A tryptophan on a strand of the target, a DUF2314 domain-containing protein, lay where the short strand of a 64-residue minibinder gave way to a loop. All structures here were computed, and every change in binding is a model's prediction about the interface, not a measurement.

Target: MLPAVLFAAEPIGDQTRYIGDTDRDMNAAIAEARRTLDQFLAVARNPPAGATGFKLKVMLSDANGTEHFWFTPFKETRDGFSGVLANTPDKVKSFTEGKVYAFKRGQISDWGYQLNGKQIGSYTVCVLFKTMPRDEVARYKHDYGFVCEN

Starting binder: MKKNYGSNDKIIVKLLKIYAEKNIDDKEEVKLTIELMEIYRKQNGFTPEEEKLFEKVKRKYLGR

Folding the sequences together gives this model.
């Protein structure tokens, strides 16, 4: 279990090596997720056998800050999306886990689903792993099927 | 402590219990929530507990 001094990253002996690289990597991961979003949405509309857990990562803000949350289930709507907030907010207290919210495509920062036990997408999660202890990363890869070639 | 590596595994049971136990008055919210539960059910299936709760929610709000 990791402390909160970074957004969840444990104090690692080499934190200075990761801070600048992690920001650049996170921006690249978000860009890749956005570039591939339509492909994901097409799969979610007509899922192949063995595909489950379709989710969107959404940036939400209020007076207290900005956080990214997973939404599942979700549906496409005329003006964007609606879905169930599936994480507990830490900062953005205007939002409540388990409630349904509308959001826009521009707020989406990642997507993911499982196909035959392997995580597809979730580009931002693989970046988060870079600042975690190796044994914890290995457990997540084993338990949730993340591939993350590093 | 916590990073959002994925969604809450129990979000469906949590949501269904809220709707089964409380009186949600917003008819548009109720309709949308039931639609979202059907999407989830189609994609992932429901456990027996989720099936029972969803039937209770549909009876409560749709009269079935």

At the start, binder Asn4 hydrogen-bonded to that tryptophan, Trp70, and the following loop bonded to target Ala86 and Asn87. The binder's first helix lay against target Val84 and Glu97, and its second covered Pro73 and Lys75.

The predicted outcome of Asn4Arg+Ile11Leu for target engagement was a large loss. The binder moved, and position 4 gave up target His68, Trp70 and Asn87. Leu11 kept target Ala86 but lost Val84, Glu97 and Gly98.

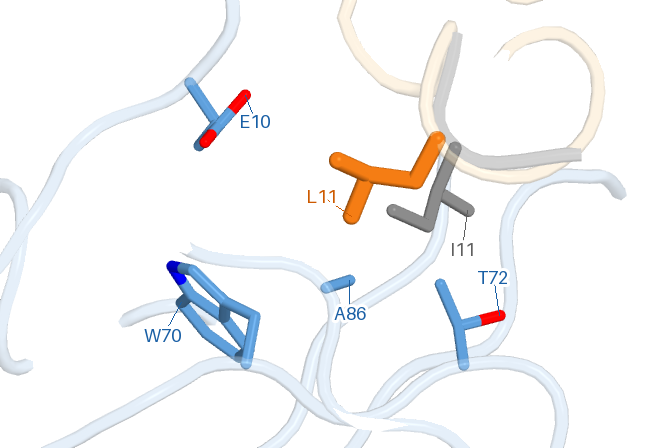
Ile11Leu near target Trp70, Thr72 and Ala86, with the old binder overlaid on the new pose (old side chain gray, new orange, target blue). In every panel, a dashed line is a polar contact in that particular model; only those that persist from model to model count as bonds in the text.

With Asn4Arg+Ser7His on the binder, predicted affinity increased over the start. Arg4 kept the asparagine's hydrogen bonds and added a salt bridge to target Glu67. His7 rested against target Trp70, Thr72 and Ala86, which the smaller serine had only grazed. Either the charge pair or the ring could have helped, and both swaps were carried forward.

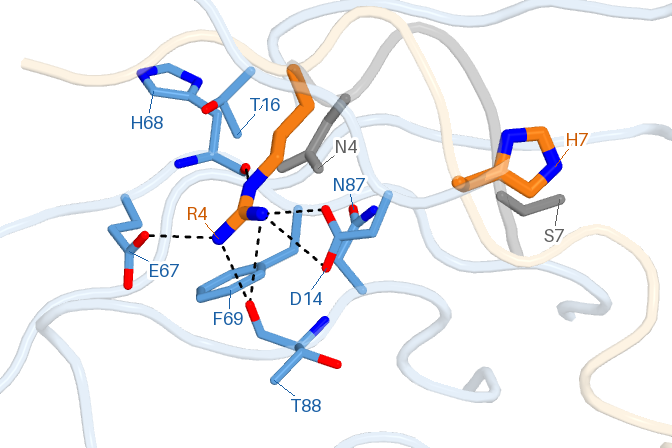
Asn4Arg+Ser7His, shown with target Glu67, His68 and Asn87.

In a word, the prediction for His7Gln+Glu35Asn was worse, and by far. Position 7 left the target's Trp70 patch for Tyr144, and the loop lost backbone bonds. Neutral Asn35 offered target Lys75 a hydrogen bond in place of a salt bridge.

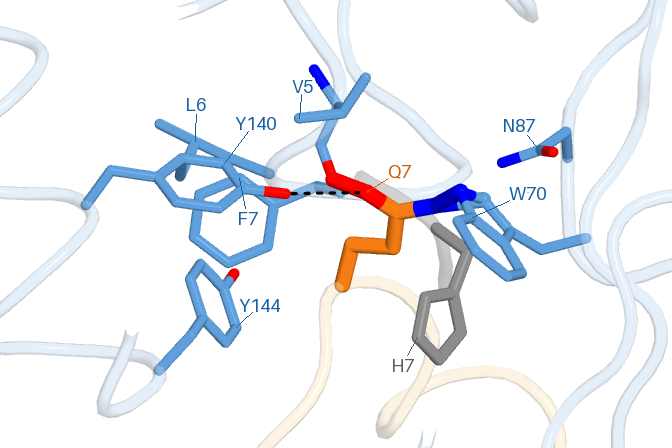
His7Gln, shown with target Trp70, Asn87 and Tyr144.

The Gly6Asn+Leu15Tyr design was modelled as a much worse binder than the running best. Asn6 kept the backbone bond to target Asn87, but Tyr15 only brushed target Gly98, whereas leucine had rested on Val84. Binder Lys14 also lost its salt bridge to target Glu97. Added bulk at either position may have displaced the binder.

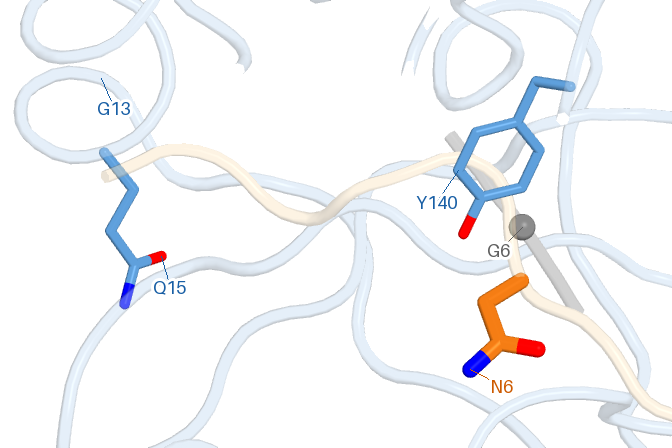
Gly6Asn near target Gly13, Gln15 and Tyr140.

The computed outcome of Arg4Asn+Asn8Val was a large loss of engagement. Position 4 surrendered its hydrogen bonds and its salt bridge to target Glu67. Val8 leaned on target Trp70 and Ala86, but without the backbone bond that Asn8 had made to Ala86.

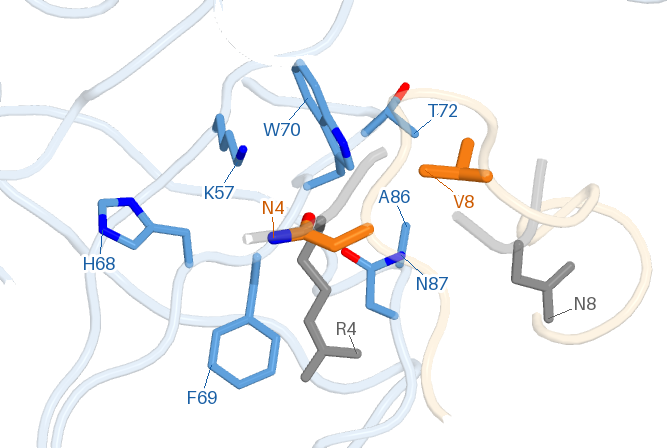
Arg4Asn+Asn8Val, shown with target His68, Trp70 and Ala86.

With Glu29Asp+Gln43Arg, predicted affinity fell far below the running best. Glu29 had had no stable partner, and Gln43 had lain against target Phe54. The variant could not be placed reliably, so contacts could not explain the drop.

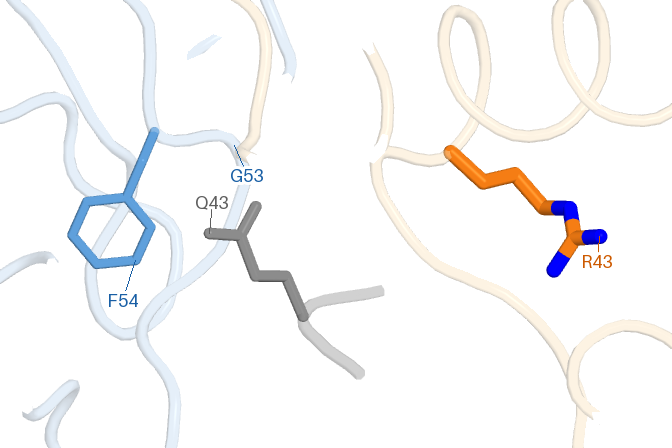
Gln43Arg laid onto the earlier design's pose, beside target Gly53 and Phe54.

Summed up briefly, Lys2Glu+His7Leu was predicted to be much worse. Position 2 moved from target Asp90 to Tyr18 and Ile19, and the side chain at 7 moved from the Trp70 patch toward target Arg17, Leu128 and Met132. New backbone pairing appeared along the binder's strand, but apparently did not make up for the loop's lost bonds to target Ala86 and Asn87.

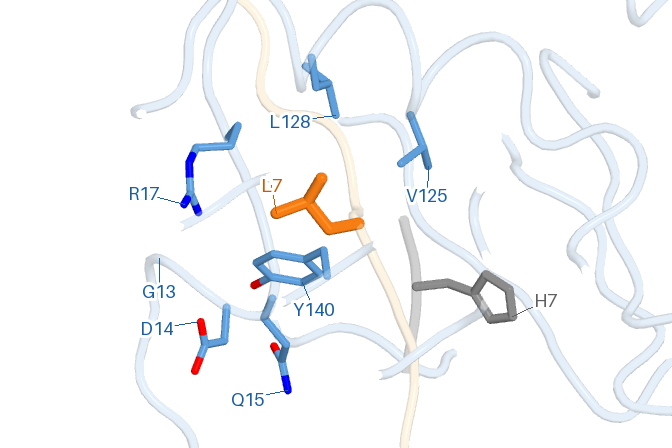
His7Leu near target Gln15, Arg17 and Leu128, with the old binder overlaid on the new pose.

The Arg4Lys+Leu32His design was expected to bind far worse than the running best. His32 traded target Val100 for Lys75 and Ser82. Lys4, though still positive, held none of arginine's contacts with target Glu67, His68 and Trp70.

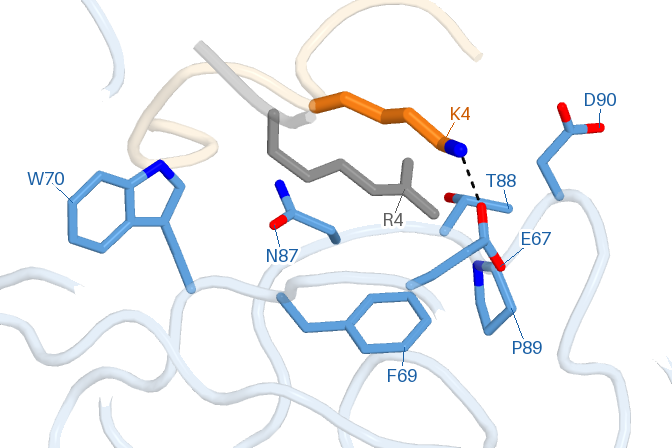
Arg4Lys near target Glu67, Trp70 and Pro89.

For Arg4Lys+Lys14Glu, the predicted outcome was a loss of engagement. Glu14 forfeited the salt bridge to target Glu97, as expected of a charge reversal. Lys4 again found no lasting partner, suggesting that arginine's reach and broad hydrogen-bonding tip mattered beyond charge, although lysine was never tried alone.

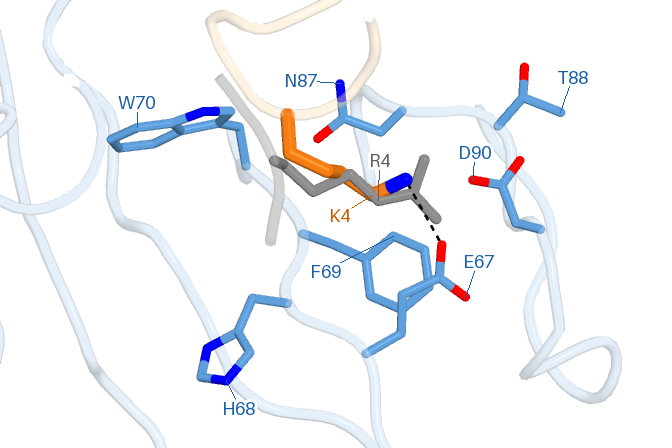
Arg4Lys near target Glu67, His68 and Trp70.

With Asp9Glu+Asn44Gln on the binder, computed affinity decreased. Position 9 lost a faint contact with target Tyr144, while position 44 still skimmed Thr52 and Gly53. The binder resettled and lost bonds to target Trp70 and Asn87, which these marginal contacts did not explain.

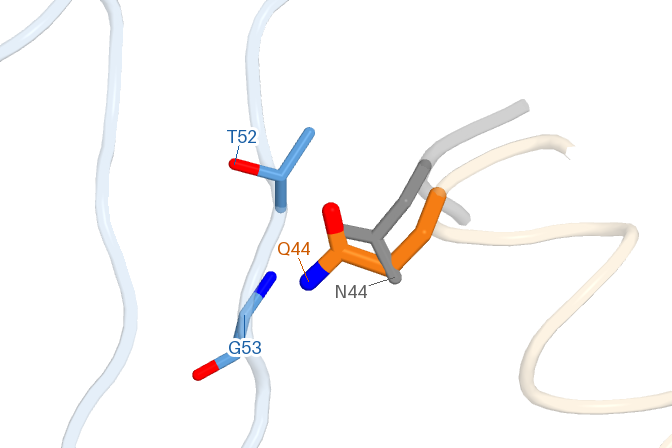
Asn44Gln beside target Thr52 and Gly53.

The short verdict on Glu29Arg+Asn44Gly, as modelled, was far worse. Previously unengaged, position 29 now put a positive charge against target Lys99, probably a repulsive pairing. Gly44 lost a light touch on target Thr52 and Gly53, and may also have loosened its helix.

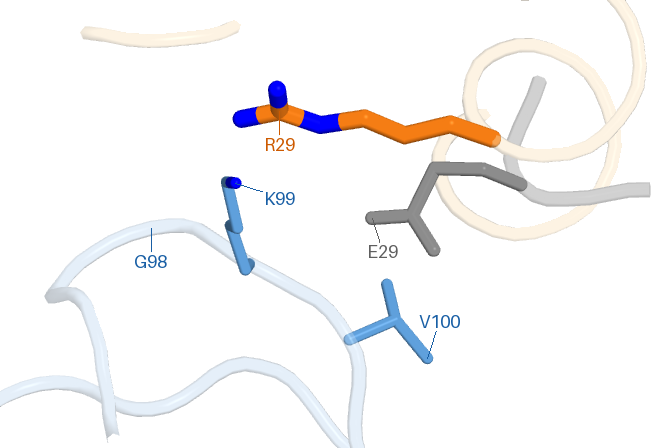
Glu29Arg beside target Gly98, Lys99 and Val100.

The Ile11Leu+Glu29Leu design was a worse predicted binder than the running best. Leu11 added target Ile12 and Gly98 to isoleucine's contacts, and Leu29 found target Val100. However, binder Arg4 and Gly6 lost backbone bonds to target Trp70 and Asn87, so the extra hydrophobic contact seemed to come at the expense of the strand and loop.

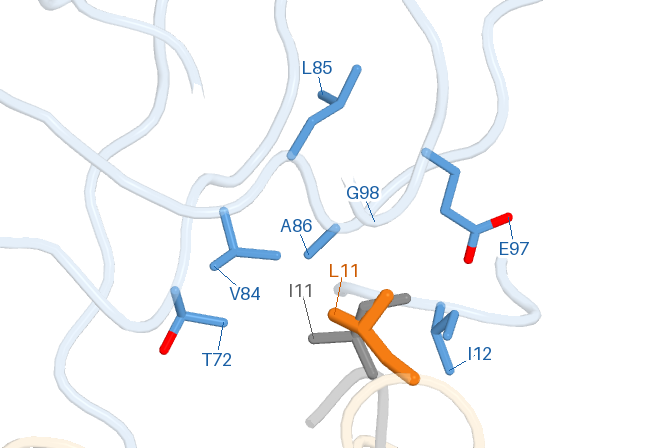
Ile11Leu among target Ile12, Val84, Ala86 and Glu97.

The modelled outcome of Lys2Arg+Asp9Glu was a large loss. Position 2 left target Asp90 for Gly117, and position 9 drifted from Tyr144. Although both swaps preserved charge, the binder shifted and shed backbone bonds to target Trp70 and Asn87, for no evident local reason.

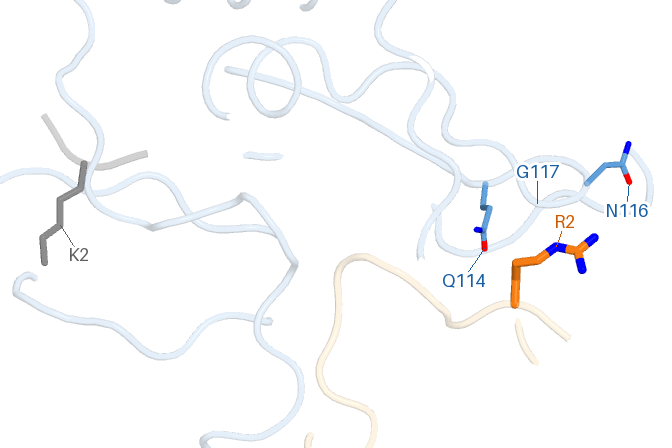
Lys2Arg near target Gln114, Asn116 and Gly117, with the old binder overlaid on the new pose.

With Tyr5Glu+Gly6Ala, expected affinity decreased relative to the running best. Tyr5 had lain on target Val125, Leu128, Met132 and Tyr140, a hydrophobic surface poorly suited to a charge. Glu5 instead formed a salt bridge with target Lys57, and Ala6 lost glycine's backbone bond to Asn87.

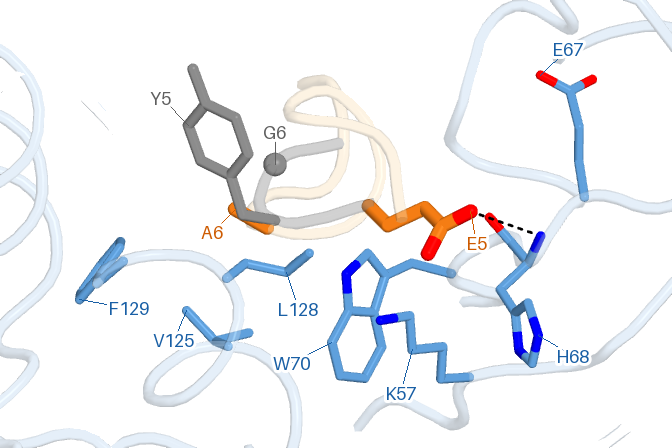
Tyr5Glu+Gly6Ala, shown with target Lys57, Trp70 and Leu128.

In a word, the prediction for Lys3Leu+Tyr5Leu was better. Leu3 kept target His68 and Leu128, added Met26 and Thr124, and paired its backbone with Arg17. Leu5 kept target Leu128 and Met132, reached Ile12, and made backbone bonds to Gln15 and Trp70. Binder Met1 also gained target Asp21, Met26 and Ile30. Together the leucines seemed to give the strand a hydrophobic face that let it pair with the target's strand, and both were carried forward.

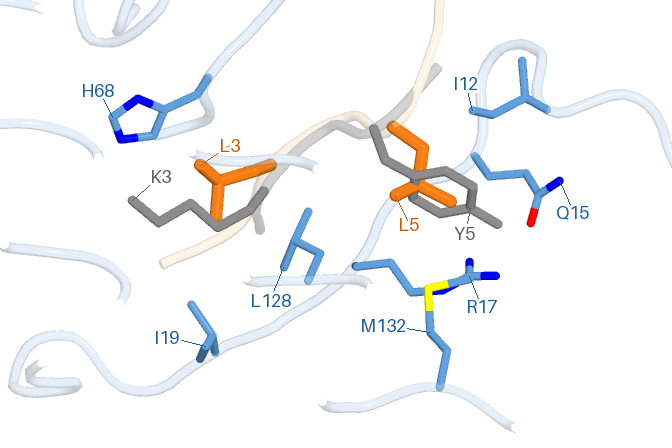
Lys3Leu+Tyr5Leu among target Gln15, Arg17, His68, Leu128 and Met132.

The Leu5Tyr+Leu36Val design was computed to be a far worse binder than the running best. Tyr5 reached target Phe129 and Tyr140 but lost backbone pairing with Gln15, while neighbouring Arg4 lost backbone bonds to target His68 and Trp70. The shorter Val36 no longer reached target Gly83 or Val100. A crowded strand, an underfilled helix contact, or both could have been responsible.

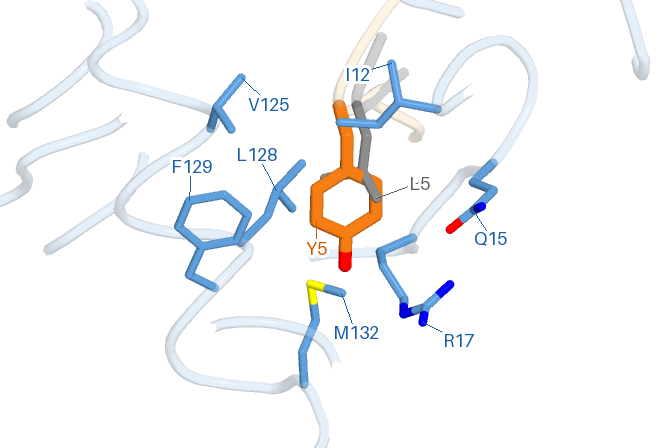
Leu5Tyr among target Gln15, Arg17, Leu128 and Phe129.

The best design overall was Lys3Leu+Asn4Arg+Tyr5Leu+Ser7His, with a confidently modelled interface and far better predicted binding than the start.

Final binder: MKLRLGHNDKIIVKLLKIYAEKNIDDKEEVKLTIELMEIYRKQNGFTPEEEKLFEKVKRKYLGR

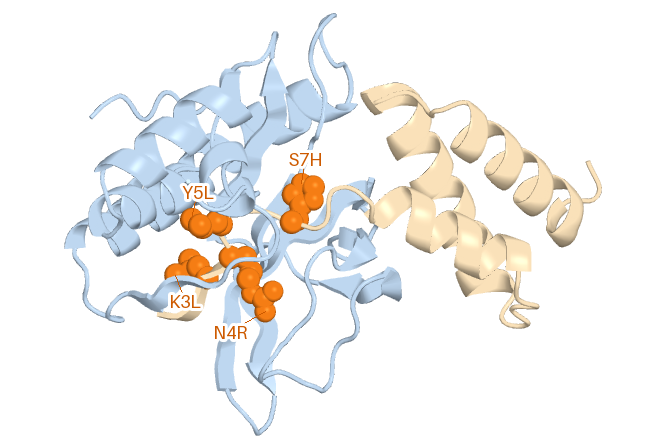
The final complex, with the target pale blue, the binder pale orange, and the side chains of Lys3Leu+Asn4Arg+Tyr5Leu+Ser7His as orange spheres.

The predictions favored a binder strand whose backbone paired with target Gln15, Arg17 and Ile19 as well as His68. On that segment they favored leucines at 3 and 5, facing the hydrophobic surface around target Leu128, and arginine at 4, reaching target Asp14 and Glu67. In the loop, they favored Gly6 and Asn8 bonded to target Asn87 and Ala86, with a histidine ring at 7 against Trp70. The helices supplied aliphatic Ile11, Leu32 and Leu36, along with salt bridges from binder Lys14 to target Glu97 and from binder Glu35 to target Lys75.

Because swaps came in pairs, each individual preference remained an inference. The predictions disfavored designs with lysine at 4, an acid at 5 or 14, a positive charge beside target Lys99, or a shorter side chain at 36. Above all, they disfavored new contacts gained at the cost of backbone bonds to target Trp70, Ala86 and Asn87.